Client: The target is 3-deoxy-D-manno-octulosonate 8-phosphate phosphatase from Saprospirales: MNFLEQLRDIDTFVFDVDGVFTNNQLLVTESGDLLRSMNARDGFAVKHALRAGYKVVIITGGNSRGVSIRLRNLGISELYTGISDKKTVLSGYLQQSNTDSASVLYMGDDLLDYHAMRLCGIPACPNDAAHEIIELAQYVSPYNGGEGCVRDVIEKVMRLHNRWLDDVQAADEQRLKQGLSS

The starting design is a 93-residue minibinder: MSIKEEALEIANSPQSAKNGEEILRSAINANYEPSGGSIKTEASHEFLKEIKQLLSDLEFQELLIEHGFDEEYDEVKTLQDLKKLLKKVAKAI

In silico complex, binder last:
């Protein structure tokens, strides 16, 4: 199956957080908080994909309440935090949701993702992923973690499906009717 | 950089074929696990990324089909086969 055919089959995105939604920098406060910076363009892409009916799943070793609040506000309901065994969690989700692993694009950046990525139809990574992950990945985004690699893969899939430009105007009209803002 | 320029840059790269089998295997097979002859240098990893990014480009894949190179692409066995194919693609576009 060529890459175009594999992309056409994608209906589920699985993402790590650190090094994917964020860069590899943590701001460490004197109180021991670990602060992260996230990309607003990635946020739009996630909301757009969810609205179009794609599944977006987060599996992260981190356990930041702020990150969890942000991701849930984007509409993500499948958020798995504090995970040390990502392969087992992913397998459980796929079975429980009756999701074909061939329909999954998994973007991870480091060794904790390695075994989970191997289960998926398209293992993907940001440009600055660990070398072992770059070697494993079928798709290497030209964007670093935190710099738009999440939007890059979502947009790539949705453009191939002719869904990227769908409903943009209708979404704005419905939001205005409800008095909501993003 | 255009698809033509990216294809020629890879095809004309001075990177040694010393790890060429490992580079090709990693570039065209998802879930590649390096073993003996692993990709070891930063330059080799950068070259691998360039290849993966070209081969996953949607326009490039569509050009392969449009110009009738998709069957030859599926038959690539060596890094030199890939480089030869990329030169053909670049001339066609």
């Amino acid at each position: 199956m060529n890459f175009l055919e594999q992309l056409r089959d994608i209906d589920t995105f699985v993402f790590d957080v650190d090094g994917v939604f964020t860069n590899n920098q943590l701001l460490v406060t004197e109180s021991g908080d670990l602060l992260r910076s996230m990309n607003a363009r990635d946020g739009f892409a996630v909301k757009h994909a969810l609205r179009a009916g794609y599944k977006v799943v987060i599996i992260t070793g981190g356990n930041s309440r702020g990150v969890s609040i942000r991701l849930r506000n984007l509409g993500i309901s499948e958020l798995y935090t504090g995970i040390s065994d990502k392969k087992t969690v992913l397998s459980g989700y796929l079975q429980q949701s009756n999701t074909d692993s061939a329909s999954v694009l998994y973007m991870g950046d480091d060794l904790l993702d390695y075994h989970a990525m191997r289960l998926c139809g398209i293992p993907a990574c940001p440009n600055d992923a660990a070398h072992e992950i770059i070697e494993l990945a079928q798709y290497v985004s030209p964007y670093n973690g935190g710099e738009g690699c999440v939007r890059d893969v979502i947009e790539k899939v949705m453009r191939l499906h002719n869904r990227w430009l769908d409903d943009v105007q209708a979404a704005d009209e419905q939001r205005l009717k409800q008095g909501l803002s993003s | 950089m255009s698809i033509k320029e990216e294809a020629l840059e890879i095809a004309n790269s001075p990177q040694s074929a010393k790890n060429g089998e490992e580079i090709l295997r990693s570039a065209i097979n998802a879930n590649y696990e390096p073993s003996g002859g692993s990709i070891k240098t930063e330059a080799s990893h950068e070259f691998l990324k360039e290849i993966k990014q070209l081969l996953s480009d949607l326009e490039f894949q569509e050009l392969l089909i449009e110009h009738g190179f998709d069957e030859e692409y599926d038959e690539v066995k060596t890094l030199q086969d890939l480089k030869k194919l990329l030169k053909k693609v670049a001339k066609a576009i």

Where do they meet?

Consultant: The binder's third helix lies across target residues H131, I134 and E135 and the loop from A137 to S141. A binder loop reaches target R118 and L136, while the fourth helix meets target L4 and K156. All structures and outcomes here come from computed predictions, not measurements. Each mutant is compared with the reference, the best design so far.

Client: What do A30→G, N31→V and Y32→L together do to binding?

Consultant: Predicted binding is about unchanged, so the reference stays. Binder position 30 stops resting against target P123 and Q138, and position 31 loses its contact with R118 and its backbone hydrogen bond to L136. A new bond from the binder's L32 backbone to target Y114 may compensate.

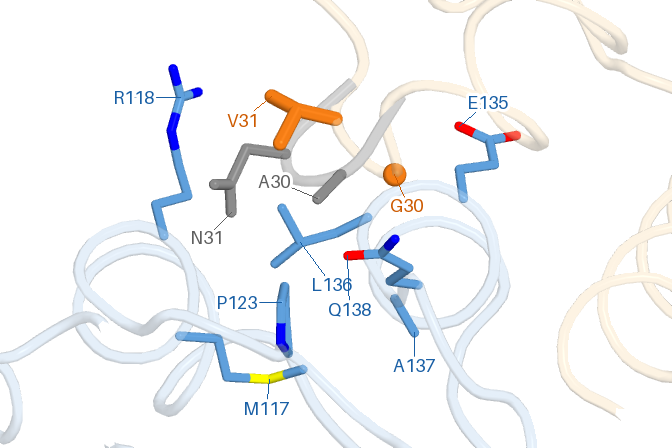
N31→V and A30→G near target R118, P123, L136 and Q138, with old side chains gray, new ones orange and target residues blue. These views use one predicted model apiece and draw its polar contacts as dashes; some don't hold up in repeat predictions, and the text doesn't count them.

Client: How would you classify K52→S with L58→E?

Consultant: As strongly affinity-reducing in the prediction, with no reliable bound arrangement. In the reference, binder K52 hydrogen-bonds to the target backbone at I134, E135 and A137, and binder L58 lies against target K156. Serine is probably too short to replace that lysine, though either mutation could be responsible.

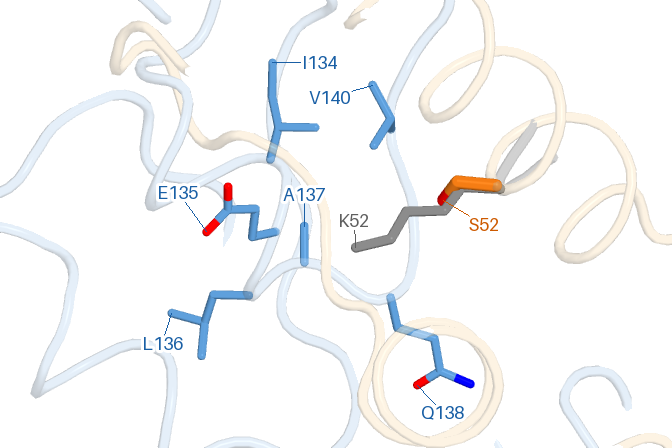
K52→S laid onto the reference pose, near target I134, E135 and A137.

Client: Does the binder do better with Q53→D?

Consultant: No, it is predicted to do far worse and cannot be placed with confidence. Binder Q53 hydrogen-bonds to target N127 and the backbone of V140 and S141. Aspartate is shorter, negatively charged and unable to donate hydrogen bonds, which plausibly suits this stretch poorly.

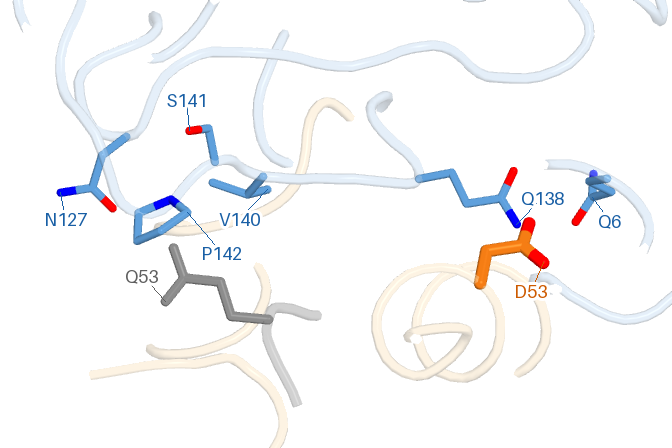
Q53→D overlaid on the reference pose, beside target N127, V140 and S141.

Client: What follows from H45→L with Q53→K?

Consultant: Modelled binding stays about level, and neither is kept. Binder L45 touches target H131 and I134 but loses histidine's bond to E135, and K53 has no lasting contact. Elsewhere, the binder's I39 backbone bonds to target E135, and its L58 meets target F3. Glutamine is therefore replaceable in this setting, suggesting that aspartate's problem goes beyond lost bonds.

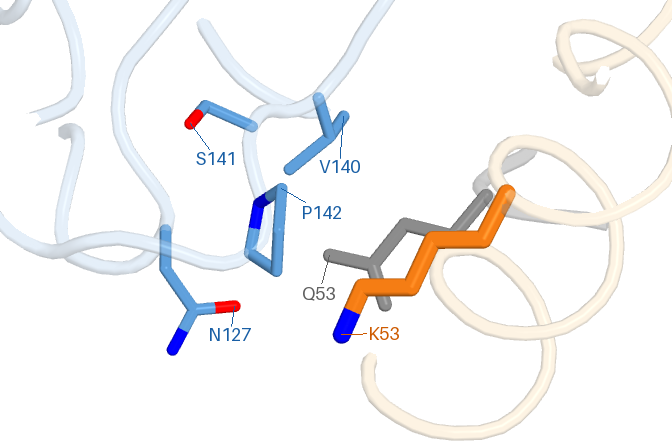
Q53→K beside target N127, V140 and S141.

Client: Is A30→K enhancing, reducing or neutral?

Consultant: It enhances predicted affinity and becomes the reference. Alanine sits against target P123 and Q138, whereas lysine only grazes Q6, G121 and Q138. Binder Y32 gains contact with target E135 and binder L58 with target L160, while binder H45 keeps its bond to E135 but loses the packing. These scattered shifts do not clearly explain the gain.

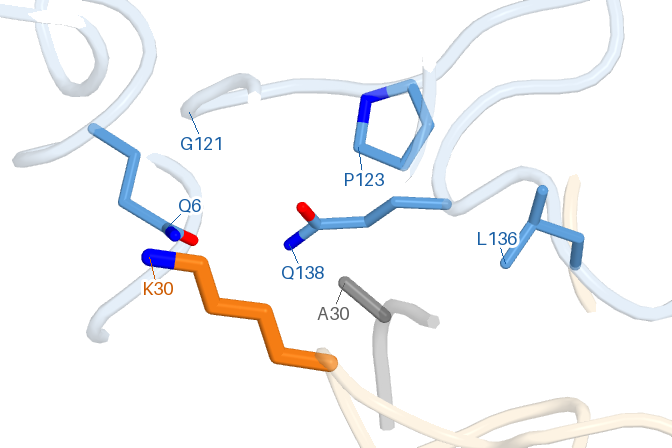
A30→K near target Q6, G121, P123 and Q138.

Client: Is binding better with K87→R?

Consultant: No, it is computed to be far worse. Neither side chain, in the binder's sixth helix, holds a contact with the target. Binder L58 loses touch with target L160, but the contacts leave so large a drop unexplained.

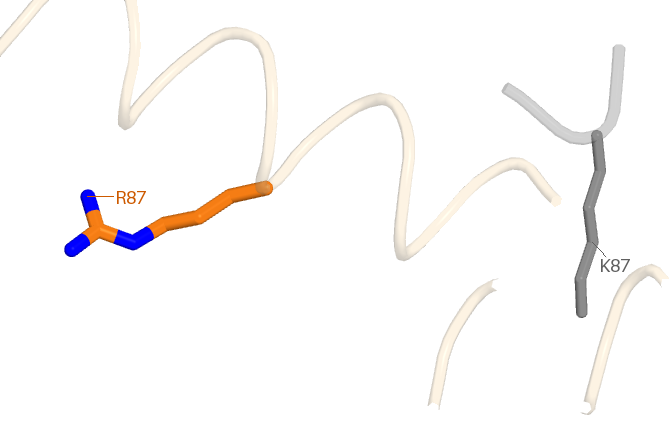
K87→R with the old binder laid onto the new pose and no target residue close enough to draw.

Client: What consequence does L48→F have?

Consultant: Predicted binding becomes much weaker. Binder L48 rests against target E135, while phenylalanine finds no stable contact. Binder S26, Y32 and H45 also lose interactions with E135, so the bulkier ring may disturb the fit all around that glutamate.

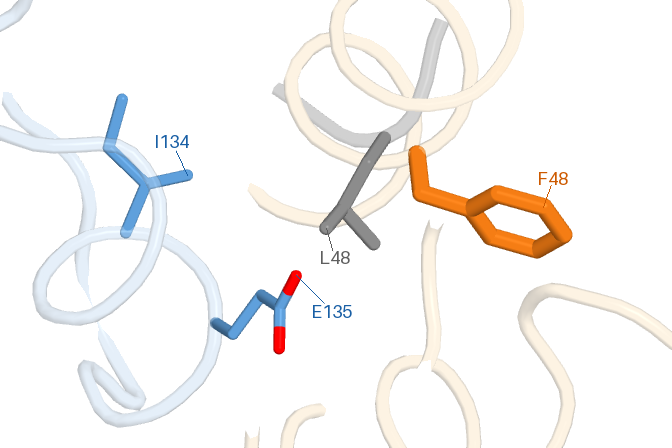
L48→F beside target I134 and E135.

Client: How does H45→Y with S56→T classify?

Consultant: As affinity-enhancing in the model, and both join K30 in the reference. Binder Y45 keeps the contact with target H131 and the hydrogen bond to E135, and adds packing against E135. Binder T56 retains serine's contacts with target F3, Y139 and K156 and adds Q138. The larger ring and extra methyl may both fill space, but their contributions cannot be separated.

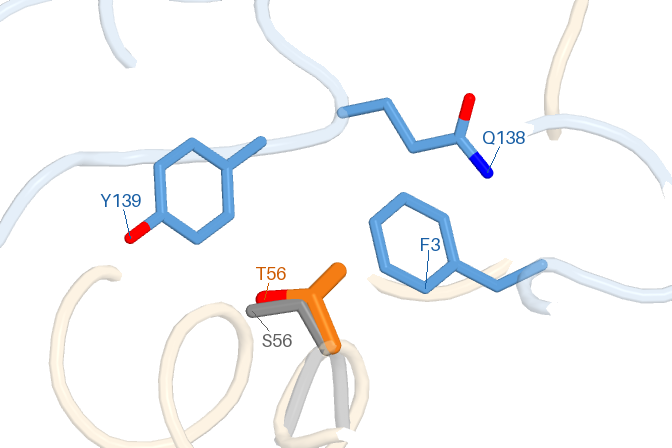
S56→T among target F3, Q138 and Y139.

Client: Do I28→K and P34→S improve binding?

Consultant: No, expected binding is about the same, and the reference stands. Position 28, in the binder's second helix, has no persistent target contact either way. In the binder loop, P34 lies against target Y114 and E135, while serine merely brushes E135, so that packing seems dispensable.

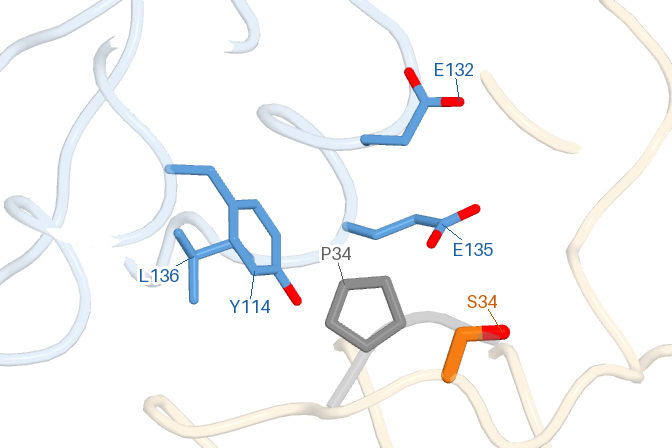
P34→S near target Y114 and E135.

Client: What does P34→I do alone?

Consultant: Predicted binding hardly changes, and the mutation is not kept. Isoleucine also gives up proline's packing and just skims target E135. A larger hydrophobic side chain apparently offers no advantage here.

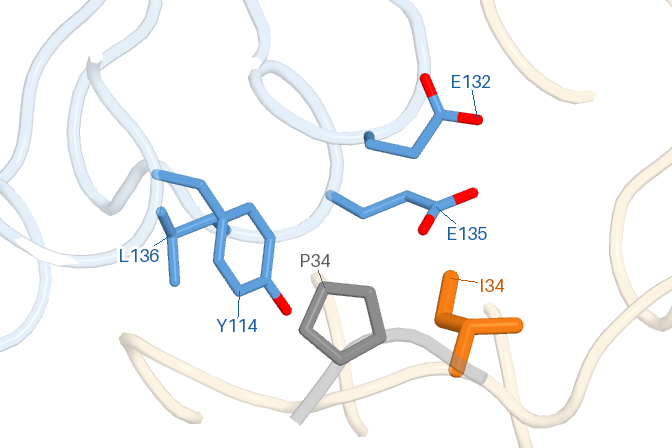
P34→I near target Y114, E132 and E135.

Client: Where would you place the mutant with I39→L, K52→I and T56→S?

Consultant: It sharply reduces predicted affinity, leaving no dependable pose. Binder I39 normally touches target E135, and T56→S removes a methyl near target Q138. Isoleucine at 52 cannot supply lysine's hydrogen bonds to the target backbone. Both mutants lacking K52 fare badly, which implicates it, although neither isolates it.

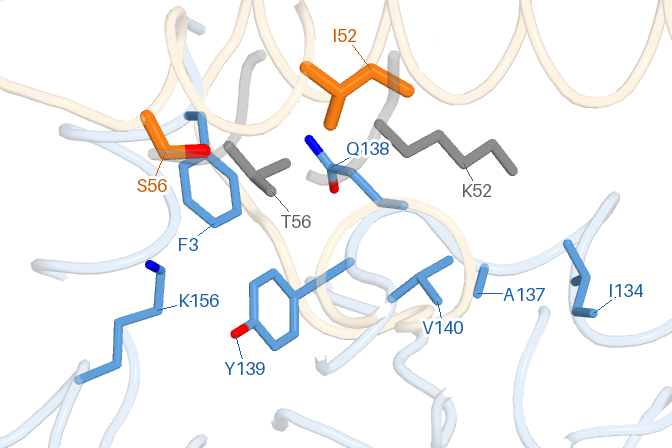
K52→I and T56→S laid onto the reference pose, near target F3, I134, A137 and Y139.

Client: Does it bind better with N31→G, P34→G and L58→V?

Consultant: Yes, better by prediction, and all three enter the reference. Binder N31 has by now lost its hold on the target, and G31 restores the backbone-to-backbone bond with target L136. Binder G34 only grazes target Y114 and E135, while V58 keeps target L4 but gives up F3, L7 and K156. Glycine's flexibility may let the loop settle, but no single mutation can take the credit.

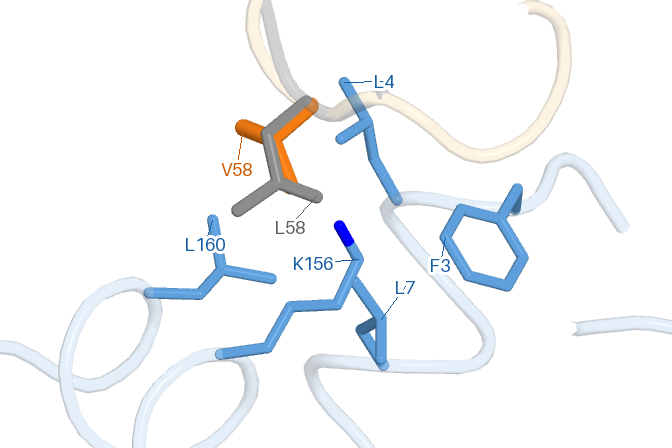
L58→V among target F3, L4, L7 and K156.

Client: What is the effect of S35→E?

Consultant: Essentially none on computed binding, so serine stays. This binder loop position goes from no regular contact to a glancing one with target E135, apparently too little to matter.

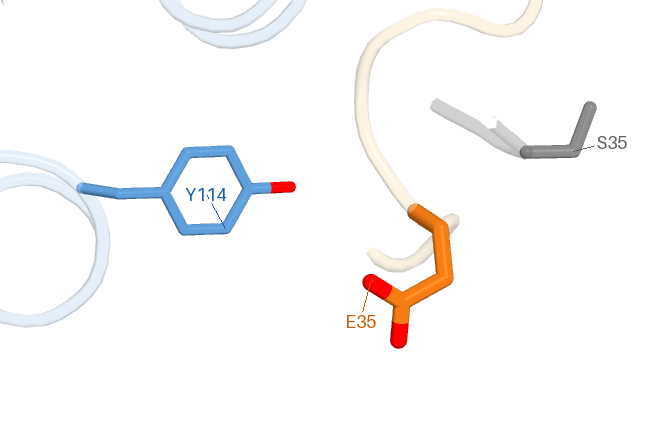
S35→E near target Y114, with the old binder laid onto the new pose.

Client: Is I39→Y with L48→R enhancing, reducing or neutral?

Consultant: Strongly reducing for predicted affinity. Binder R48 forms a salt bridge with target E135, and binder A27 and K49 gain hydrogen bonds to target Q138 and N127, respectively. However, binder position 39 loses its packing against E135, Y45 its bond to E135, and T56 its backbone bond to target K156. The charge pair seems a poor exchange for the existing fit.

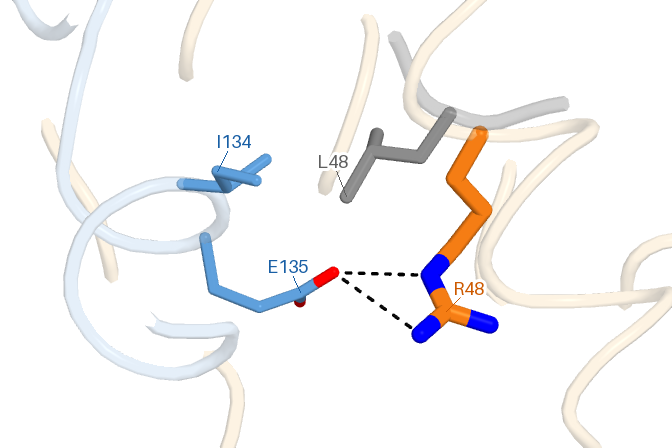
L48→R beside target I134 and E135.

Client: Is the binder better with K30→E, K49→D and V58→T?

Consultant: No, it is predicted to be far worse, with no trustworthy placement. In the reference, binder K30 lies against target P123 and Q138, and binder V58 against target L4. Binder K49 bonds to the target's N127 backbone and stretches along I134 and V140. Aspartate lacks that reach and hydrogen-bond donor, but the other charge reversal or the more polar threonine could also contribute.

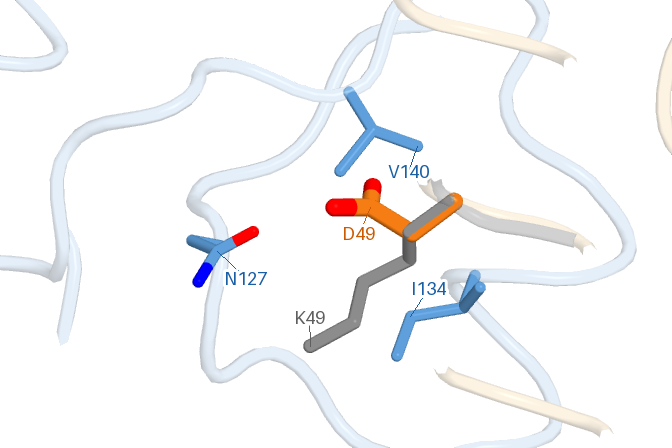
K49→D overlaid on the reference pose, near target N127, I134 and V140.

Client: Which design is best overall?

Consultant: The one carrying A30→K, N31→G, P34→G, H45→Y, S56→T and L58→V. Its predicted binding is far better than the starting design's, and its interface is modelled with confidence. Its sequence is: MSIKEEALEIANSPQSAKNGEEILRSAINKGYEGSGGSIKTEASYEFLKEIKQLLTDVEFQELLIEHGFDEEYDEVKTLQDLKKLLKKVAKAI

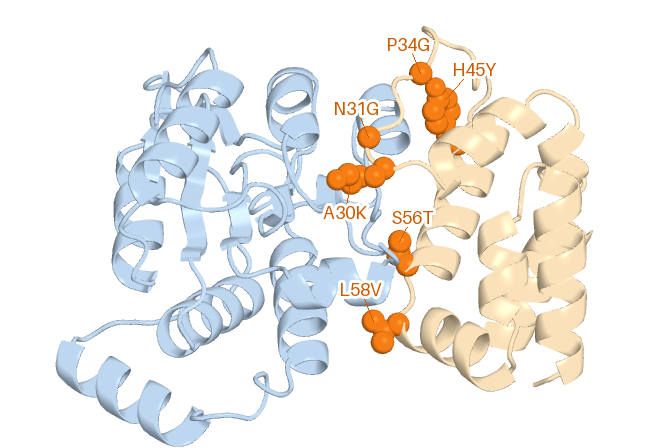
The final complex, with the target pale blue, the binder pale orange and side chains that differ from the start as orange spheres.

Client: What does this target want from a binder?

Consultant: The predictions favor a third helix with long hydrogen-bond donors reaching the target backbone, as K49, K52 and Q53 do. Around target E135, they favor binder L48, supported by I39, an aromatic donor at Y45 and a backbone-directed bond from S26. Binder T56 and V58 supply compact side chains against target F3 and L4, and binder E33 pairs with target R118. In the binder loop, lysine is favored at 30, as are glycines at 31 and 34 in combination with V58.

The predictions argue against aspartate at binder position 53, phenylalanine at 48 and, for unclear reasons, arginine at 87. With less certainty, because those mutants combine changes, they also discourage arginine at 48 and replacing K49 or K52. Extra contacts, even a salt bridge, are not favored when they cost the fit around target E135.